# Nanobody edits against a bacterial phosphoglycolate phosphatase

The target was phosphoglycolate phosphatase from a Rhodospirillaceae bacterium. The nanobody's site on it was mostly helical, with contributions from a strand and a loop.

Target sequence: MIWITWTILVGNNLKRPPAVLFDWDDTLIDNWESIHSALNKTLTAMGHETWPIERTRKQVRQSMRNSFPQLFGDKWETAADIFYDHIKADHLQTLKRLPHAREILVTLNDFGLPVGIVSNKTGYLLRAEVAYLGWDNFFTAIVGAGDAAQDKPEPDPIYLCLNGSGIDSNESGWPHVWFVGDAPSDLECANKAGVTSVLLCKKPYPVEEFGDLEPKIHVENLKSLESLFMNLKQTLLN

Starting nanobody: EVQLVESGGGLVQAGGSLRLSCVASGITIGNLPFAWYRQPPGNERDWVATIEGSHTFYADSVKGRFTVSRDNAKNTLYLQMNSLEPEDTATYYCWDMQRNIWGQGTLVTVSS

All structures and changes in binding were computed predictions; none was measured. Residues were numbered sequentially along each chain, without an antibody scheme. Each mutant was made from the parent sequence, meaning the best design up to that point.

## CDR3 beside target Asp136

The first mutant carried Trp95Lys, replacing a CDR3 tryptophan that lay against target Asp136. It was predicted to bind more tightly and became the parent sequence. Lys95 formed a salt bridge with Asp136, although binder Asp60 lost contact with target Tyr132. A positive amine probably suited the carboxylate better than an indole ring had.

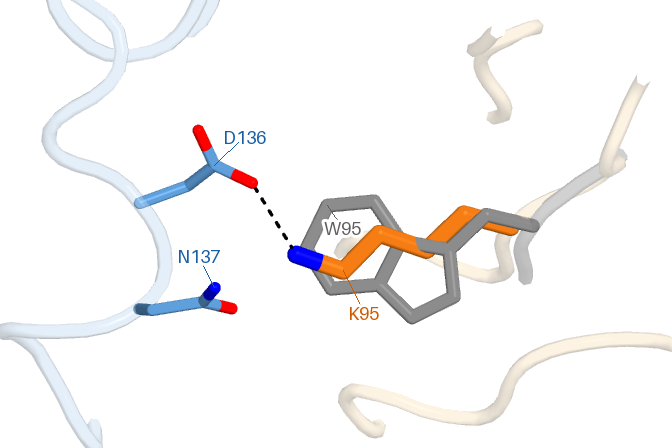
Trp95Lys beside target Asp136 and Asn137, with the old side chain gray, the new one orange and target residues blue. These views use one predicted model apiece and draw its polar contacts as dashes; the text counts only contacts that most of the models share.

## CDR2 along the target helices

Glu52Asp shortened a CDR2 side chain that touched target Tyr124, paired with Arg127 and sat near the like charge of Asp147. The edit was predicted to diminish binding and was dropped. Asp52 kept the packing and the salt bridge and was no longer close to Asp147, so the contacts did not explain the loss.

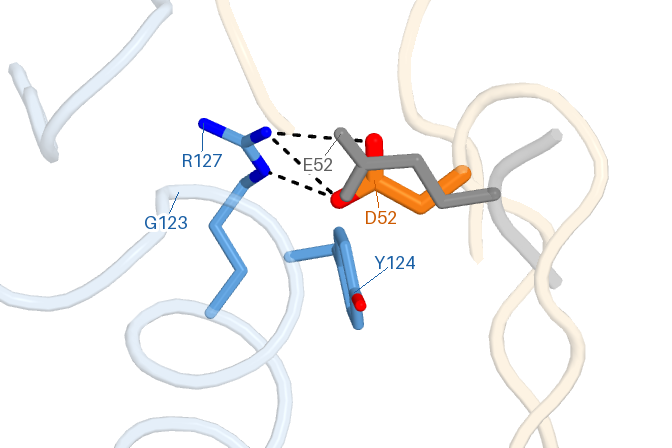
Glu52Asp with target Gly123, Tyr124 and Arg127.

Glu52Thr removed the same acid, while Ser54Arg replaced a nearby serine with no steady target contact. This mutant was expected to be a much weaker binder and was set aside. It could not be placed reliably on the target. Losing the partner of target Arg127 and adding a positive charge nearby may both have hurt.

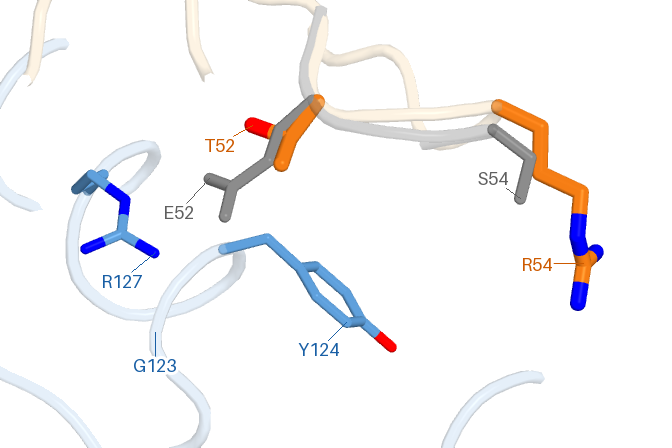
Glu52Thr and Ser54Arg laid onto the parent's pose, near target Gly123, Tyr124 and Arg127.

His55Lys and Phe57Tyr came together. Binder His55 had rested on target Tyr124, and Phe57 on Lys88, Tyr124, Leu125 and Ala128. The pair was predicted to diminish binding greatly and was not kept. Again, no dependable pose emerged. The lysine may have repelled target Lys88, or the tyrosine's hydroxyl may have fitted poorly among nonpolar groups.

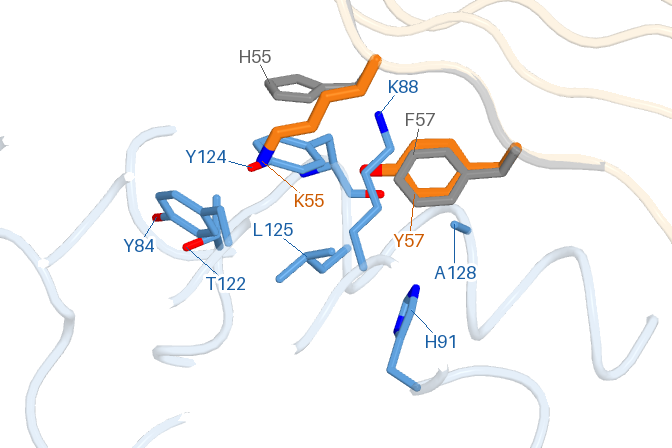
His55Lys and Phe57Tyr laid onto the parent's pose, near target Lys88, His91, Tyr124 and Leu125.

The next mutant combined Leu32Gly in CDR1 with Thr50Ile in CDR2. Leu32 had made no lasting target contact, and Thr50 only grazed target Ala131. Together the edits were predicted to boost binding, and both entered the parent sequence. Ile50 packed against target Ala128, while Gly32 stayed out of steady contact. Better hydrophobic packing was a plausible cause, though an effect of glycine on the loop could not be excluded.

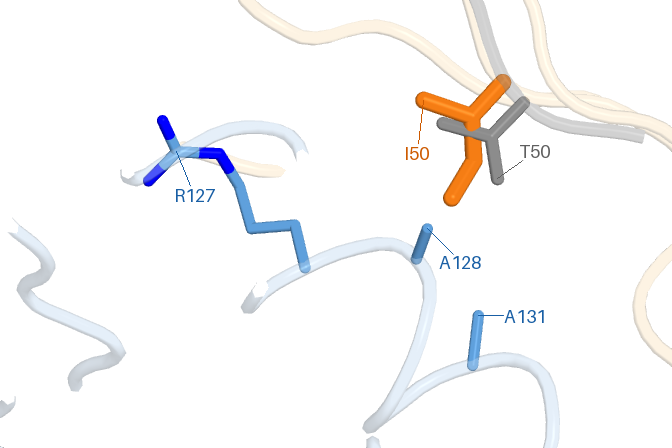
Thr50Ile with target Arg127, Ala128 and Ala131.

His55Trp and Phe57Ser enlarged one ring and removed another. In this parent, His55 hydrogen-bonded to target Lys88 and touched Tyr124, and Phe57 still covered its helical patch. The mutant was predicted to bind far more weakly and was discarded. Trp55 lay against target Lys88, Tyr124 and Ala128, and binder Ile50 reached Arg127, but Ser57 merely brushed Leu92. The new packing apparently could not replace the phenyl ring and the hydrogen bond.

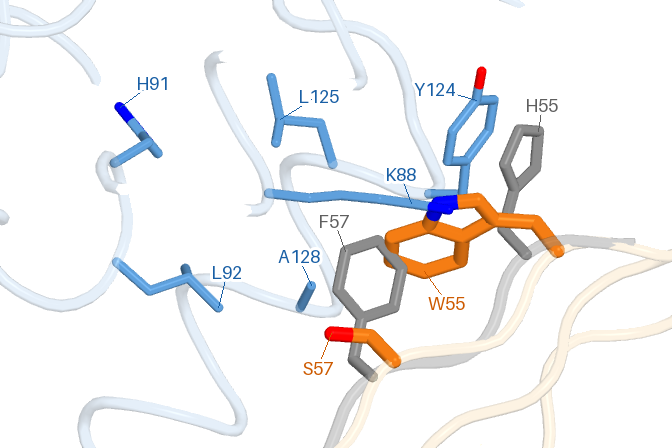
His55Trp and Phe57Ser among target Lys88, Leu92, Tyr124 and Ala128.

## CDR2 and CDR3 around target Arg127 and Ala128

Glu52Asp returned, now with Met97Phe in CDR3. Glu52 still contacted target Tyr124 and Arg127 near Asp147, while Met97 touched only Arg127. This mutant was expected to be a much stronger binder and became the parent sequence with both edits.

Asp52 preserved the salt bridge, and Phe97 spread across target Arg127, Ala131, Asp136 and Ile142. Binder Ile50 also gained target Arg127, and binder Phe57 gained His91 and Leu92. Because Glu52Asp alone had been unfavorable in an earlier parent, the phenylalanine was the likelier source of the gain, perhaps because a broad, rigid ring filled space that methionine left open.

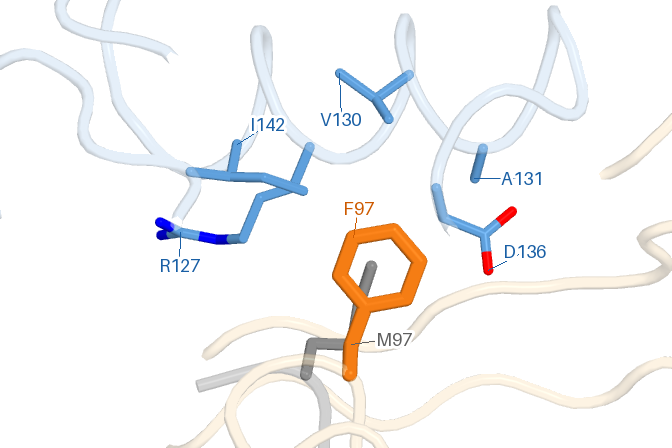
Met97Phe among target Arg127, Val130, Ala131, Asp136 and Ile142.

Phe57Ile changed the ring that now spanned target Lys88, His91, Leu92, Tyr124, Leu125 and Ala128. It was predicted to diminish binding sharply, so Phe57 stayed. Ile57 reached only Ala128, and binder Ile50, Lys95 and Phe97 each lost some contact. Hydrophobicity alone seemed insufficient here, since a short, branched side chain could not cover the same surface.

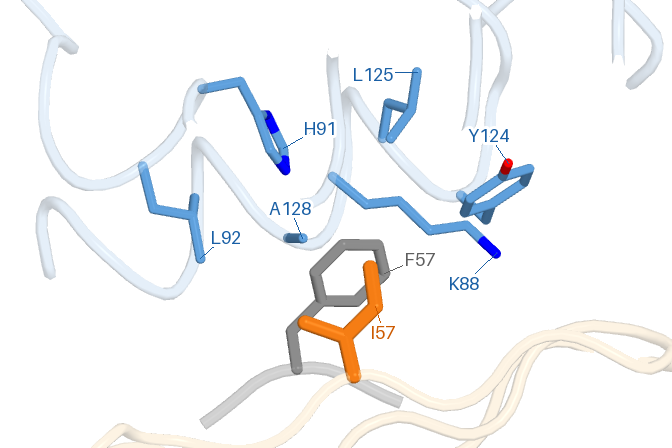
Phe57Ile with target Lys88, His91, Leu92, Tyr124, Leu125 and Ala128.

Phe97Leu replaced the CDR3 ring lying on target Arg127, Ala131, Asp136 and Ile142. The result was predicted to bind much more weakly and was not carried forward. Leu97 held only Arg127, as methionine had. Binder His55 gained packing on target Lys88, but Ile50 lost its packing and Phe57 slipped off target His91. This suggested that the ring also helped to seat CDR2.

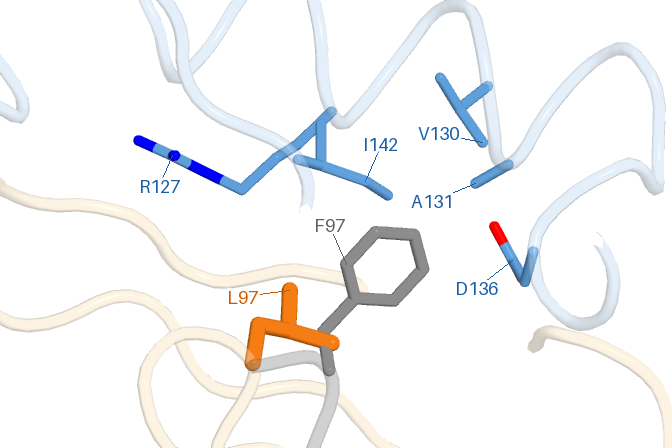
Phe97Leu beside target Arg127, Ala131, Asp136 and Ile142.

Phe57Gly removed the CDR2 ring from the helices, and Lys95Asp reversed the charge of a residue bonded to target Asp136 and Asn137. A far weaker binder was expected, and the parent sequence stood. Gly57 had no stable contact, and Asp95 faced the like charge of Asp136. Binder His55 lost its hydrogen bond, though Phe97 picked up target Val130. Lost packing and charge repulsion probably both contributed.

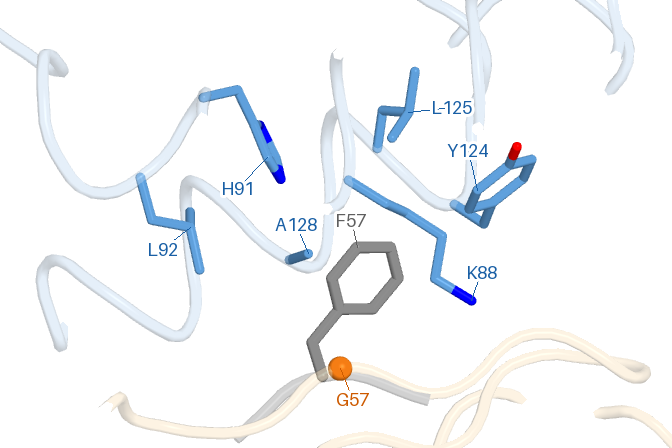
Phe57Gly facing target Lys88, His91, Leu92, Tyr124, Leu125 and Ala128.

Phe97Met restored methionine in place of the ring between target Arg127 and Ile142, while Asn100His changed a CDR3 residue that skimmed target Phe139 and Thr140. The combination was predicted to diminish binding greatly and was dropped. His100 packed against Thr140 and hydrogen-bonded to its backbone, but Met97 touched only Arg127, and binder Ile50 and Phe57 lost some packing. The resemblance to Phe97Leu pointed to the missing ring, although the histidine's effect was not isolated.

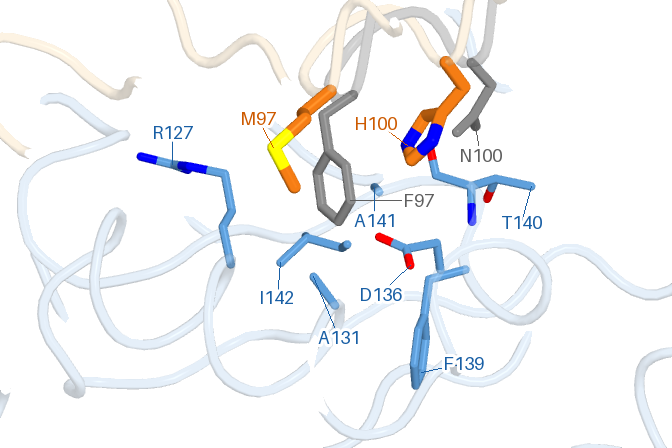
Phe97Met and Asn100His with target Arg127, Asp136, Phe139, Thr140 and Ile142.

Ile50Ser altered the residue resting on target Arg127 and Ala128, and Phe57Leu the ring reaching from target Leu92 to Ala128. This mutant was predicted to bind far more weakly and was rejected. Ser50 made no steady contact, and Leu57 retained only target Lys88 and Tyr124. Binder Tyr37 gained target Ala131, but Lys95 and Phe97 lost contacts. Shrinking both side chains likely loosened the wider interface.

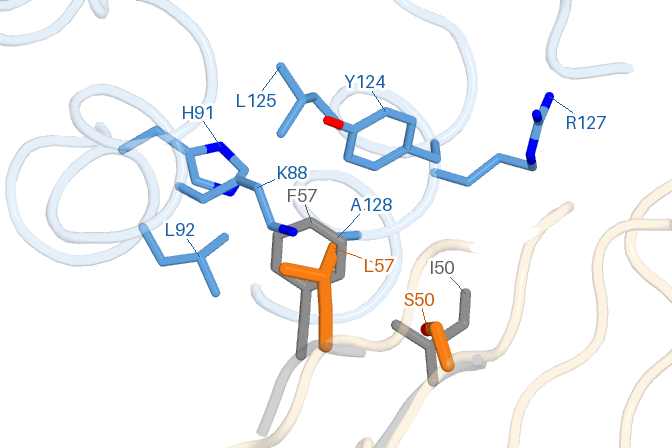
Ile50Ser and Phe57Leu near target Lys88, Tyr124, Arg127 and Ala128.

## Across the CDRs, from target Lys88 to Thr140

In CDR1, Pro33Thr replaced a proline that leaned on target Arg127. The mutant was predicted to bind about as tightly as the parent sequence, which was retained. Thr33 kept the packing and added a hydrogen bond to Arg127. Binder Phe97 reached target Val130, and binder Gln98 contacted Arg127 and the backbone of Ile142. The new polar bonds may only have repaid the cost of displacing water.

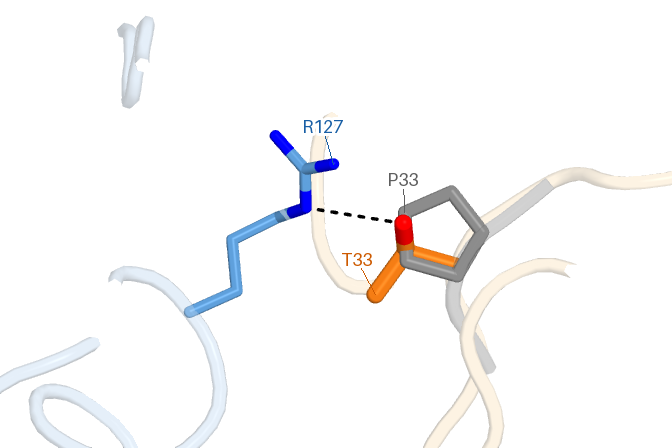
Pro33Thr beside target Arg127.

His55Val exchanged the histidine that hydrogen-bonded to target Lys88 and touched Tyr124. It was expected to give a weaker binder, and histidine stayed. Val55 still met Tyr124, but its side chain could not form a hydrogen bond, which probably accounted for the decline.

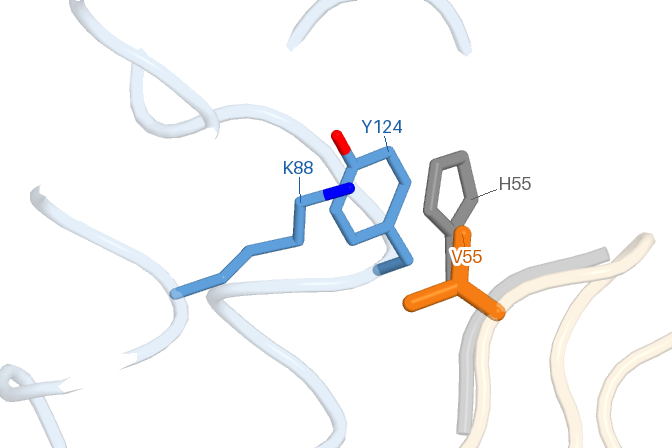
His55Val with target Lys88 and Tyr124.

Asp52Met took away the acid paired with target Arg127, and Phe97Tyr added a hydroxyl to the ring on Arg127, Ala131, Asp136 and Ile142. These edits were predicted to diminish binding severely, and neither was kept. The nanobody adopted a different pose, with Met52 on target His91, Leu92 and Ala128. Tyr97 lay on target Tyr124, Arg127 and Ala128, its backbone hydrogen-bonded to Arg127. Either the lost salt bridge or the added hydroxyl could have disfavored the earlier arrangement.

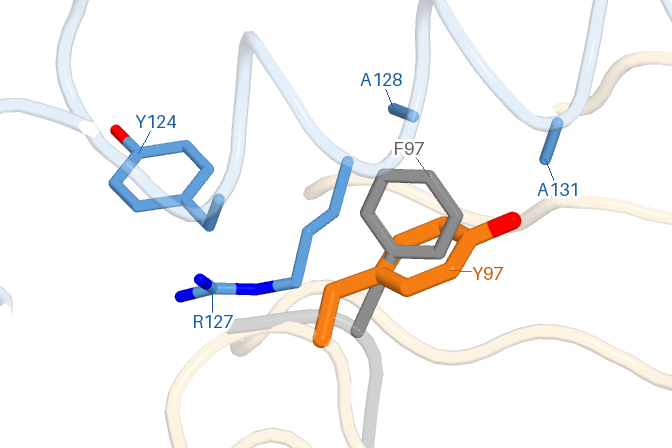
Phe97Tyr with the parent laid onto the new pose, near target Tyr124, Arg127, Ala128 and Ala131.

Asn100Leu replaced the asparagine in glancing contact with target Phe139 and Thr140. Predicted binding was essentially unchanged, and Asn100 remained. Leu100 settled against Thr140, a contact that was perhaps too peripheral to matter.

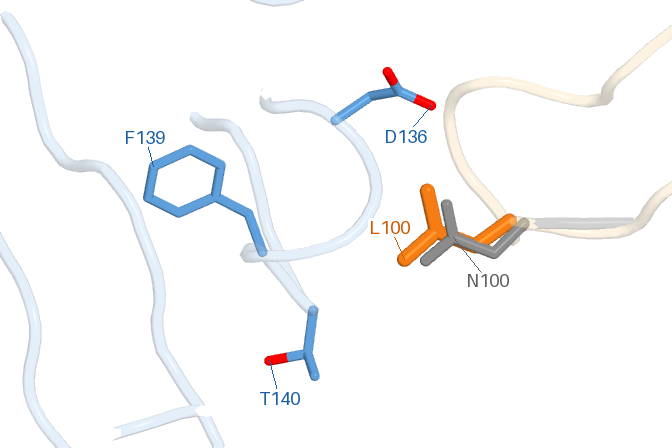
Asn100Leu beside target Asp136, Phe139 and Thr140.

Ile50Lys put a charge where isoleucine had touched target Arg127 and Ala128. The mutant was predicted to bind much more weakly and was not adopted. Lys50 lay along Arg127, hydrogen-bonded to its backbone and formed a salt bridge with target Asp136. However, the pose shifted: binder Trp47 and Lys95 found new contacts, while Tyr37 lost target Asp136 and Trp47 left target Tyr132. Accommodating the charge apparently cost more than the new bonds returned.

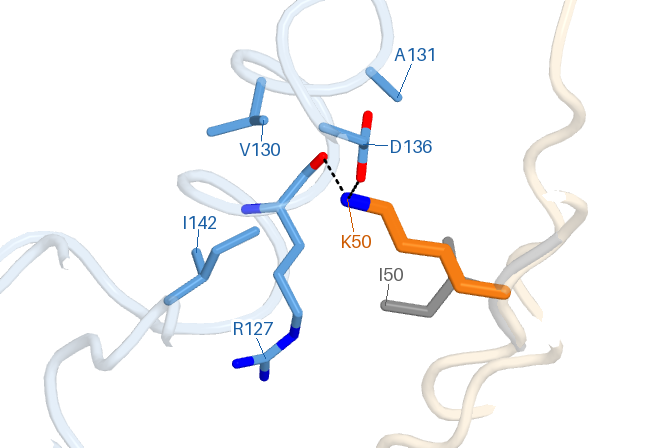
Ile50Lys with the parent laid onto the new pose, near target Arg127, Ala131 and Asp136.

## The whole interface

The best design was the mutant that introduced Glu52Asp and Met97Phe, on top of Trp95Lys, Leu32Gly and Thr50Ile. It was predicted to bind far more tightly than the starting nanobody, and its interface was modelled with confidence.

Final nanobody: EVQLVESGGGLVQAGGSLRLSCVASGITIGNGPFAWYRQPPGNERDWVAIIDGSHTFYADSVKGRFTVSRDNAKNTLYLQMNSLEPEDTATYYCKDFQRNIWGQGTLVTVSS

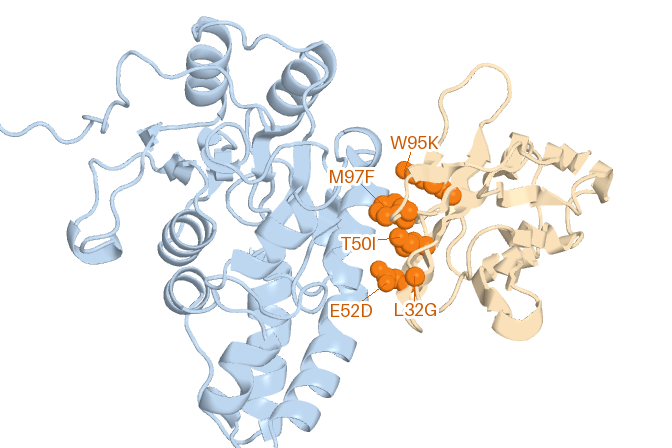
The final complex, with the target pale blue, the binder pale orange and side chains that differ from the start as orange spheres.

The predictions favored a binder built around phenylalanines at positions 57 and 97. The first covered target Lys88, His91, Leu92, Tyr124, Leu125 and Ala128, and the second covered Arg127, Ala131, Asp136 and Ile142. They also favored nonpolar isoleucine at binder position 50, lysine at 95 opposite target Asp136, and a hydrogen-bonding histidine at 55 beside target Lys88. An acid at 52 facing target Arg127 appeared useful, though it was only ever removed alongside another edit. Framework residues Tyr37, Trp47 and Asp60 made contacts but were never varied, and binder positions 33 and 100 each tolerated an edit without gain.

The changes to avoid, by these predictions, were smaller or aliphatic side chains at 57 and 97, lysine at 50, and probably an acid at 95. Tyrosine at 57 or 97 appeared only in double mutants, both expected to be much weaker binders. Added hydrogen bonds or salt bridges did not rescue any mutant that disturbed the central packing.